Substitutions in a nanobody directed at a Bacteroidota lipocalin family protein

The nanobody covered a patch of aromatic and aliphatic side chains on the β-strands of a lipocalin family protein from Bacteroidota, together with the polar and charged loops around it. All structures and effects on binding were computed, not measured.

Target sequence: MKNIACCLFFCFLISCANPYDATLLLGKWKTDSWIENDSGKKFNNKMDFNFSDAEHYEIDYGSEKEKGKYWISNDFLHTIEEGKAEKKVKIISMSKDTFVFEMNRTGTLETVTLLKQ

Starting nanobody: QVQLVESGGGLVQAGGSLRLSCAASRRLSDIYLVAWFRQAPGKEREFVAKIKIKDGSTTYGDSVKGRFTISRDNAEYLVYLQMDSLKPEDTAVYYCAARLNEFLPLFSDDDLYWGQGTQVTVSS

This is the structural model for those sequences.
């Protein structure tokens, strides 16, 4: 009884500290929606995300590309673009086929939904 | 590809008013939005206000809502920040910044076009 209760308590604490499995990100993702939270405005732009391995990402915006290193810590996706400062976005949900995150762009909260390709 | 210059900073007593100006090196119609940020010593940079140039819509940070007003002039080169009911906690360097397109930069405001800043000091 003590050992079972100890395992359950320990598992709960670990789950709260690292709620997301970064291996779910591996592969290619396309933007399904990009919405300004307060207004509901939808942006029509699309972009391709590629988490090519456990450490590296690329984003293809069409006319430009971004690449660097990434990691997940708590409920944030962190990125460091080559030669630039660290950035982070808040993970809202993550599954094998859907990744939703929130970002603050110039004082406005926006939500992006990506679908696994 | 755009230069911004702030002006109008200074020393003002609490409860007073001040108007900052941001002069752009190109027509505002070539700019997606202009924003004001501020940074006090030892603190992180804080969003203050923005105006989307095309439709004139405005957004304010919670700490300044109802006291500050962002606007633009009809000559299309100036953006203003009217600051009313100033408090000592409004003391900071105020920066204007421009975003040239809606889409990029995606993740960080560090990549906007930034002015050099103007000091605002509010004495009690």
């Amino acid at each position: 009884m003590k050992n079972i209760a100890c395992c359950l308590f320990f598992c709960f604490l670990i789950s709260c500290a690292n709620p997301y499995d970064a291996t779910l990100l591996l592969g290619k993702w396309k933007t399904d929606s990009w919405i300004e939270n307060d207004s509901g405005k939808k942006f029509n732009n699309k972009m391709d995300f590629n988490f090519s391995d456990a450490e590296h990402y690329e984003i293809d915006y069409g006319s430009e590309k971004e690449k660097g290193k990434y990691w997940i810590s708590n409920d944030f996706l962190h990125t460091i673009e080559e030669g630039k400062a660290e950035k982070k976005v808040k993970i809202i949900s993550m599954s094998k086929d859907t990744f939703v995150f929130e970002m603050n762009r110039t004082g406005t909260l926006e939500t992006v939904t990506l679908l696994k390709q | 590809q755009v230069q911004l210059v702030e002006s109008g900073g200074g020393l003002v007593q609490a409860g007073g008013s001040l108007r900052l100006s941001c002069a752009a090196s190109r027509r505002l119609s070539d700019i997606y939005l202009v924003a004001w940020f501020r940074q006090a010593p030892g603190k992180e940079r804080e969003f203050v206000a923005k105006i989307k140039i095309k439709d004139g819509s405005t957004t304010y940070g919670d700490s300044v809502k109802g006291r500050f007003t962002i606007s633009r002039d009809n000559a299309e080169y100036l953006v203003y920040l009217q600051m009313d009911s100033l408090k000592p906690e409004d003391t900071a360097v105020y920066y204007c910044a421009a975003r040239l397109n809606e889409f990029l930069p995606l993740f960080s405001d560090d990549d906007l076009y930034w002015g050099q800043g103007t000091q605002v000091t509010v004495s009690s």

Residues are numbered sequentially along each chain, without an antibody numbering scheme. Every substitution was in the nanobody, and each mutant was built from and compared with the running best, initially the starting design.

(1) K50->Q + S108->Y. K50 in CDR2 had hydrogen-bonded to target T106 and T108, and S108 in CDR3 had rested against target K87. The pair was computed to be strongly unfavorable, and no reliable complex emerged. Glutamine may have lacked lysine's reach and charge, or tyrosine may have crowded the site.

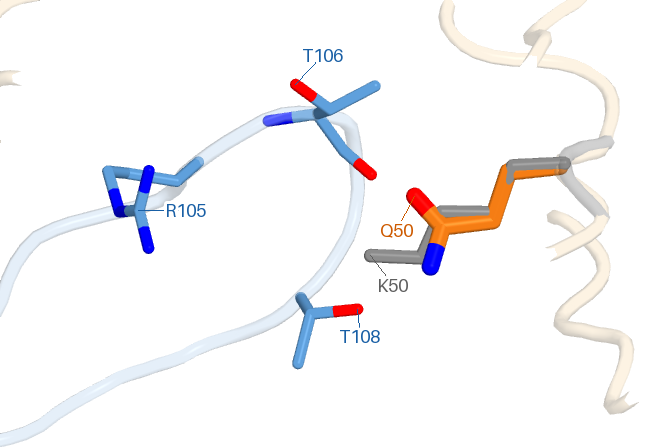
K50->Q near target R105, T106 and T108, with the old side chain gray, the new one orange and target residues blue. Here and below, any dashes link polar atoms that lie close in one sampled model; the description keeps to bonds found in a majority of the models.

(2) Y32->L + E102->D + L112->D. In CDR3, E102 had formed a salt bridge with target K41 and contacted target F43 and R105. Y32 (CDR1) and L112 (CDR3) had only grazed target K41 and T106, respectively. This mutant was computed to be highly unfavorable. Its placement was uncertain, but the shorter aspartate at 102 may have fallen short of the lysine.

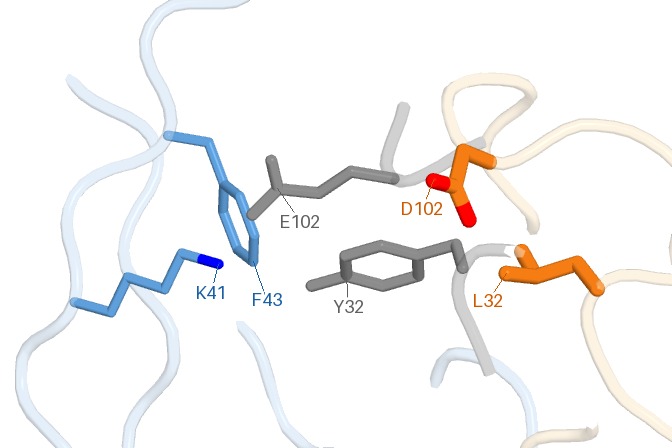
E102->D and Y32->L beside target K41 and F43.

(3) L104->I + D110->Y. Within CDR3, L104 had lain against target Y61 and E64, while D110 had brushed target A85. The result was computed to be markedly unfavorable. No dependable binding mode was found, and the original contacts did not explain so large a loss.

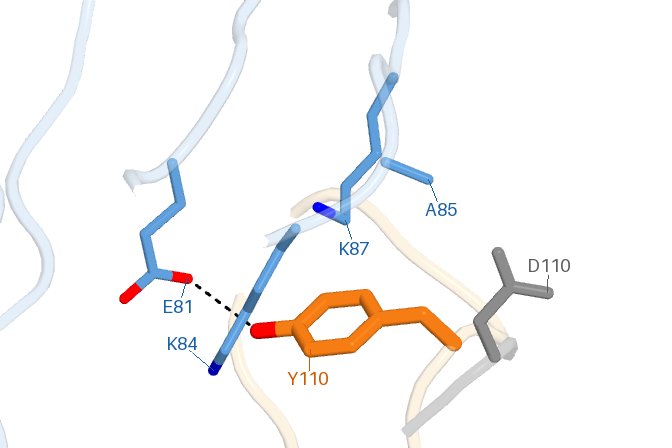
D110->Y near target E81, K84, A85 and K87.

(4) K50->I + L106->A + S108->T. Besides K50's hydrogen bonds and S108's contact with target K87, this involved CDR3 residue L106, which had nestled among target W34, M47, Y61 and M103. The combination was computed to be strongly unfavorable, leaving the complex ill defined. Isoleucine offers no side-chain hydrogen bonds, and alanine probably underfilled the hydrophobic patch.

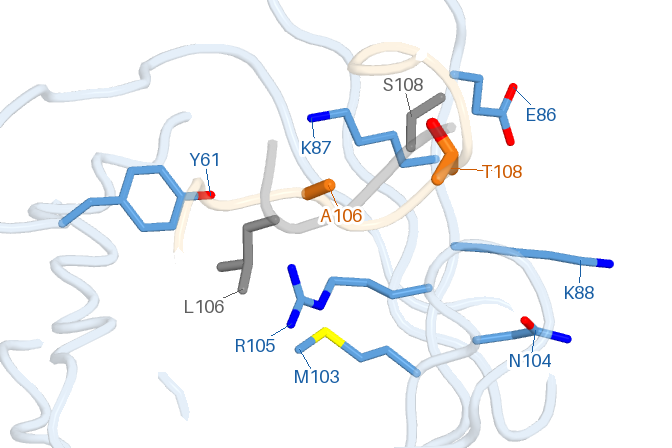
L106->A and S108->T near target Y61, K87 and M103.

(5) K50->S + P105->E + L106->A. K50 and L106 had made the contacts just described, and CDR3 residue P105 had skimmed target R105. The set was computed to be plainly unfavorable, again without a trustworthy complex. Shortening both 50 and 106 plausibly cost polar and hydrophobic contacts together.

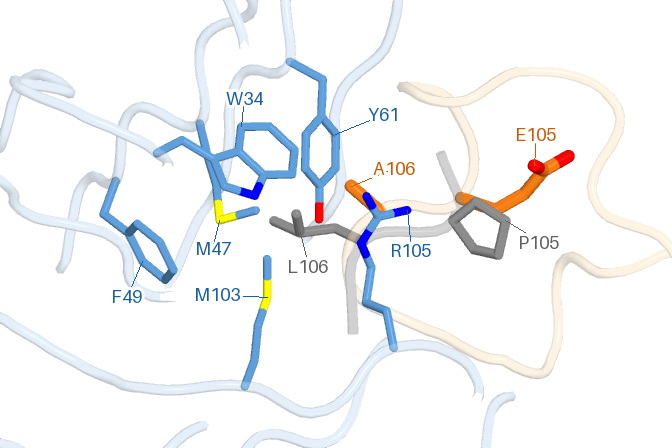
L106->A and P105->E near target W34, M47, Y61 and R105.

(6) R99->E + D109->Y + L112->N. CDR3 residues R99 and D109 had both hydrogen-bonded to target T106, which L112 had lightly touched. R99 had also sat near the like-charged target R105. These changes were computed to be highly unfavorable, and the nanobody could not be placed reliably. Losing two partners of the threonine may have outweighed any relief of repulsion.

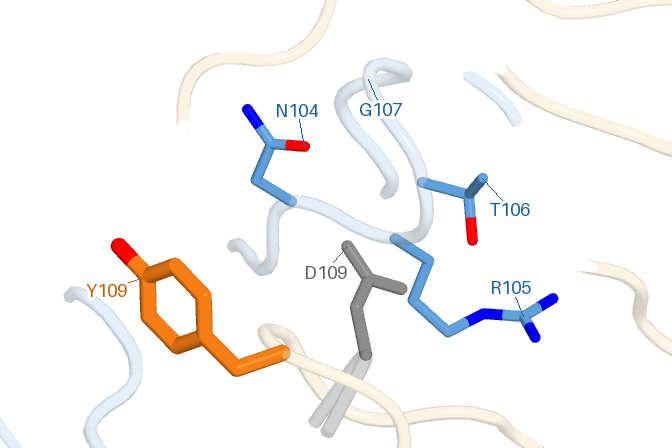
D109->Y beside target N104, R105, T106 and G107.

(7) K50->Y + F103->N. K50 had engaged target T106 and T108, and F103 in CDR3 had leaned on target W34 and N45. The pair was computed to be markedly unfavorable, with no well-defined complex. Tyrosine may have fitted the lysine's polar site poorly, while asparagine gave up an aromatic surface.

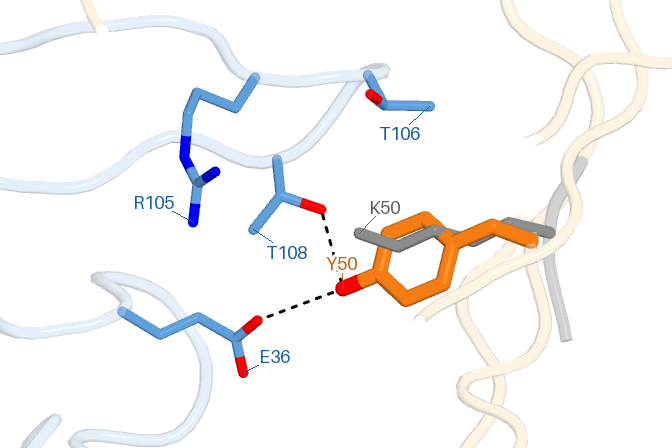
K50->Y near target E36, T106 and T108.

(8) K50->G + R99->G + F103->G. The first two residues had hydrogen-bonded to target T106, and the third had contacted target W34 and N45. Removing all three side chains was computed to be strongly unfavorable. No credible complex remained, probably reflecting lost contacts and a looser backbone.

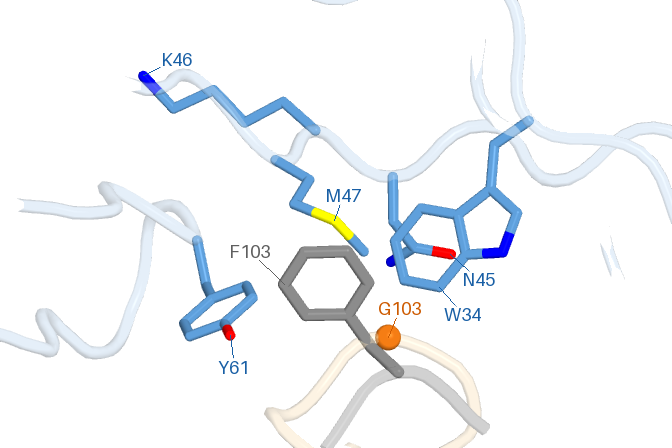
F103->G near target W34, N45 and Y61.

(9) R99->Y + L112->T. R99 had hydrogen-bonded to target T106, whereas L112 had scarcely reached it. The mutant was computed to be highly unfavorable, and its orientation was unresolved. A rigid ring may have been unable to reproduce the arginine's bonding geometry.

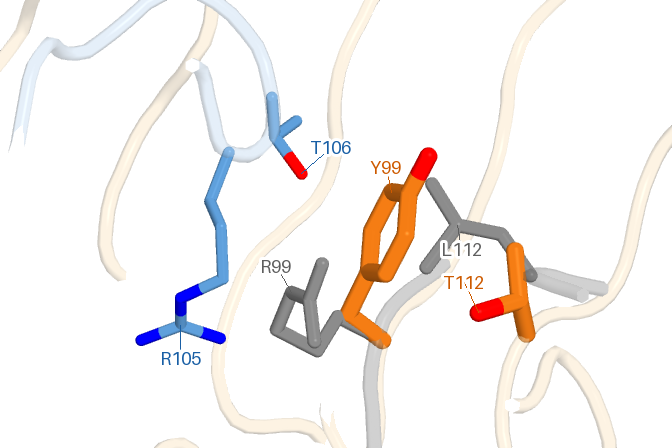
R99->Y and L112->T beside target R105 and T106.

(10) K50->E + R99->K. Both original residues had donated hydrogen bonds to target T106. This exchange was computed to be strongly unfavorable and gave no dependable complex. Keeping a positive charge at 99 was not enough in this pairing, perhaps because glutamate at 50 could not act as a donor.

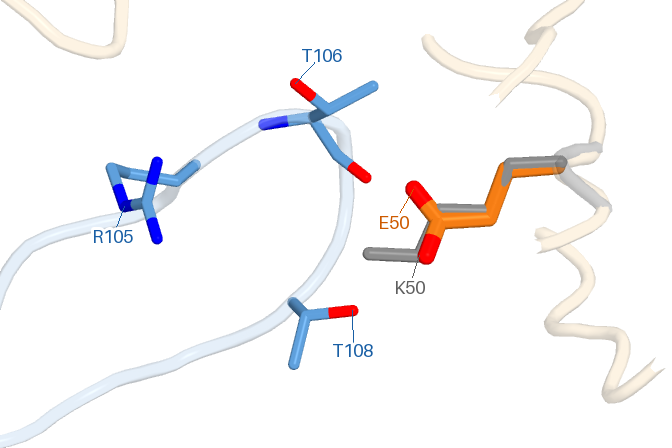
K50->E near target R105, T106 and T108.

(11) R99->A + D110->Y. R99 had bonded to target T106, and D110 had made marginal contact with target A85. The outcome was computed to be markedly unfavorable, with the binding mode uncertain. Each substitution repeated a position altered in earlier losses, so either could have been responsible. The starting design remained the running best.

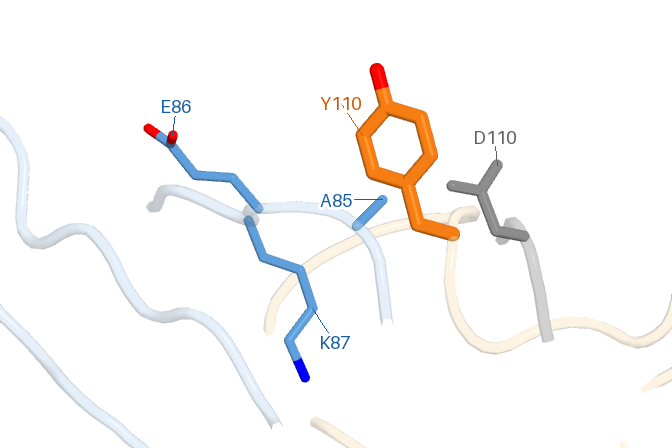
D110->Y near target A85, E86 and K87.

(12) F103->Y + L104->E + P105->G. These consecutive residues had touched target W34 and N45, target Y61 and E64, and, faintly, target R105, respectively. The trio was computed to be clearly favorable and became the running best. Y103 kept the ring's contacts, E104 made a backbone hydrogen bond to target R105, and G105 still only grazed that arginine. Elsewhere, nanobody R99 settled against target R105 and nanobody D111 gained a salt bridge to target K87, although nanobody F107 lost target M103. Glycine may have let the loop reseat, but no substitution was tested alone.

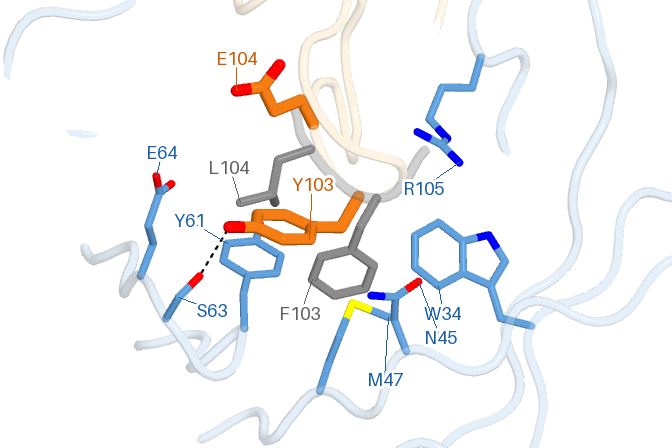
F103->Y and L104->E near target W34, N45, Y61, E64 and R105.

(13) F107->M + S108->A. F107 in CDR3 had occupied a pocket lined by target F49, I59, K87, V89 and F101, and S108 had adjoined target K87. The pair was computed to be strongly unfavorable. A108 kept its contact, but M107 traded target V89 and F101 for target M47 and Y61. Nanobody Y103, E104 and L106 also lost contacts with target W34, R105 and M103, respectively, suggesting that the phenylalanine had steadied the loop.

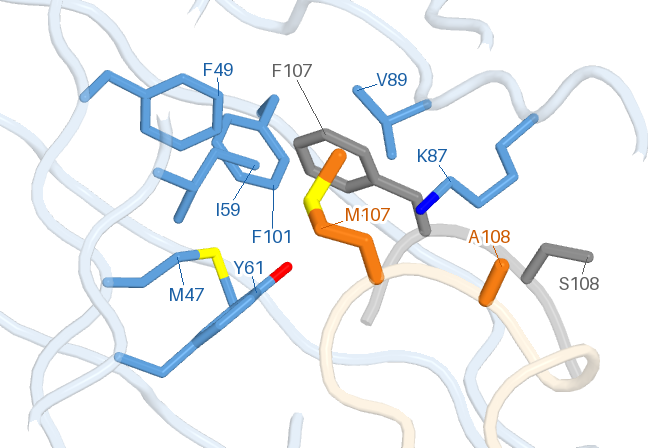
F107->M and S108->A among target F49, I59, K87, V89 and F101.

(14) K52->Y + L106->V. In the running best, K52 in CDR2 had formed a salt bridge with target E36, and L106 had contacted target W34, M47, Y61 and M103. These substitutions were computed to be clearly favorable and were carried forward. V106 retained all four partners, while Y52 hydrogen-bonded to target E36 and lay against target K41. Nanobody K50 and D55 gained salt bridges to target E36 and K41, respectively. Removing a positive charge near target K41 may have helped, and valine apparently filled the patch adequately.

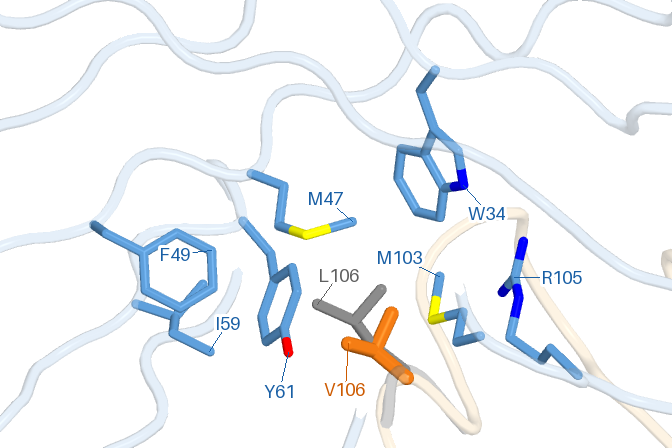
L106->V among target W34, M47, Y61 and M103.

(15) K50->F + S57->I + F107->Y. K50 had by then engaged target E36, T106 and T108. S57 (CDR2) had brushed target K41, and F107 had sat in its pocket, which also included target T79. The mutant was computed to be highly unfavorable, with no reliable complex. Phenylalanine could not replace the lysine's polar bonds, and a hydroxyl at 107 may have been costly to bury.

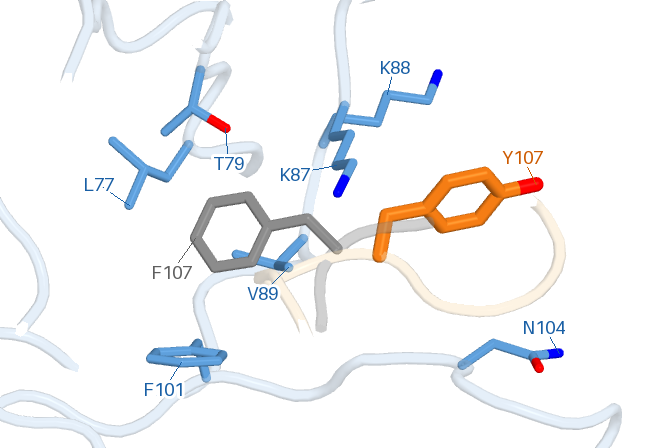
F107->Y among target T79, K87, V89 and F101.

(16) V34->M + Y52->E. V34 in CDR1 had made no persistent target contact, whereas Y52 had touched target E36 and K41. The pair was computed to be clearly favorable and became the running best. M34 likewise had no lasting contact. E52 formed a salt bridge with target K41, which also gained a hydrogen bond from nanobody Y32. These gains may have offset E52's proximity to the like-charged target E36, the loss of nanobody D55's salt bridge and reduced packing against target T108. A contribution from M34 could not be excluded.

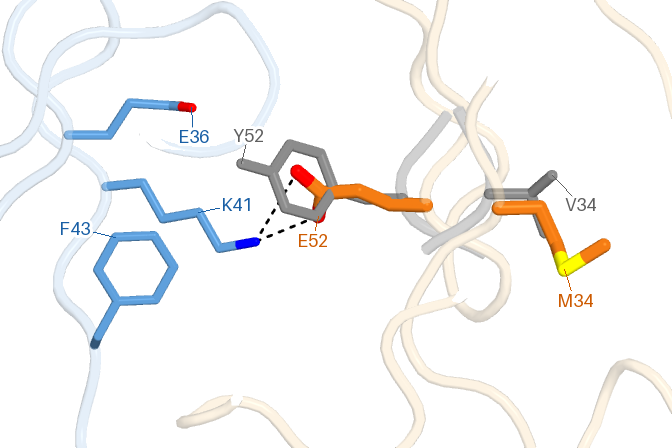
Y52->E and V34->M, with target E36, K41 and F43.

Mutant 16 was the best design overall, computed to be far more favorable than the start and to form a confidently modelled interface. It carried V34->M + K52->E + F103->Y + L104->E + P105->G + L106->V.

Final nanobody: QVQLVESGGGLVQAGGSLRLSCAASRRLSDIYLMAWFRQAPGKEREFVAKIEIKDGSTTYGDSVKGRFTISRDNAEYLVYLQMDSLKPEDTAVYYCAARLNEYEGVFSDDDLYWGQGTQVTVSS

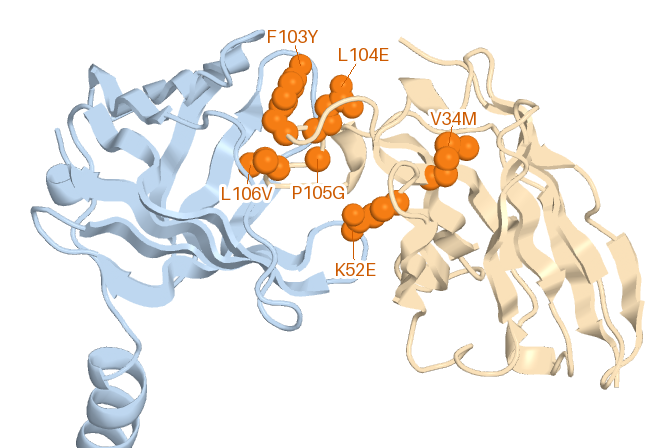
The final complex, with the target pale blue, the nanobody pale orange and side chains that differ from the start as orange spheres.

For this target, the predictions favored a hydrophobic CDR3 tip: phenylalanine at 107 in the pocket of target F49, I59, V89 and F101, and a medium aliphatic residue at 106 against target W34, M47, Y61 and M103. They favored an aromatic residue at 103, where the final tyrosine hydrogen-bonded to target S63 and E64, and they accommodated glutamate at 104 with glycine at 105. Target T106 was best enclosed by hydrogen bonds from nanobody K50, R99 and D109 and packing from framework F37 and F47. At the rim, acidic nanobody residues E52 and D111 suited target K41 and target K84 and K87, respectively. The predictions argued against replacing nanobody K50, R99 or F107, shrinking 103 or reducing 106 to alanine, and placing tyrosine at 110, although all of these were tested only alongside other substitutions.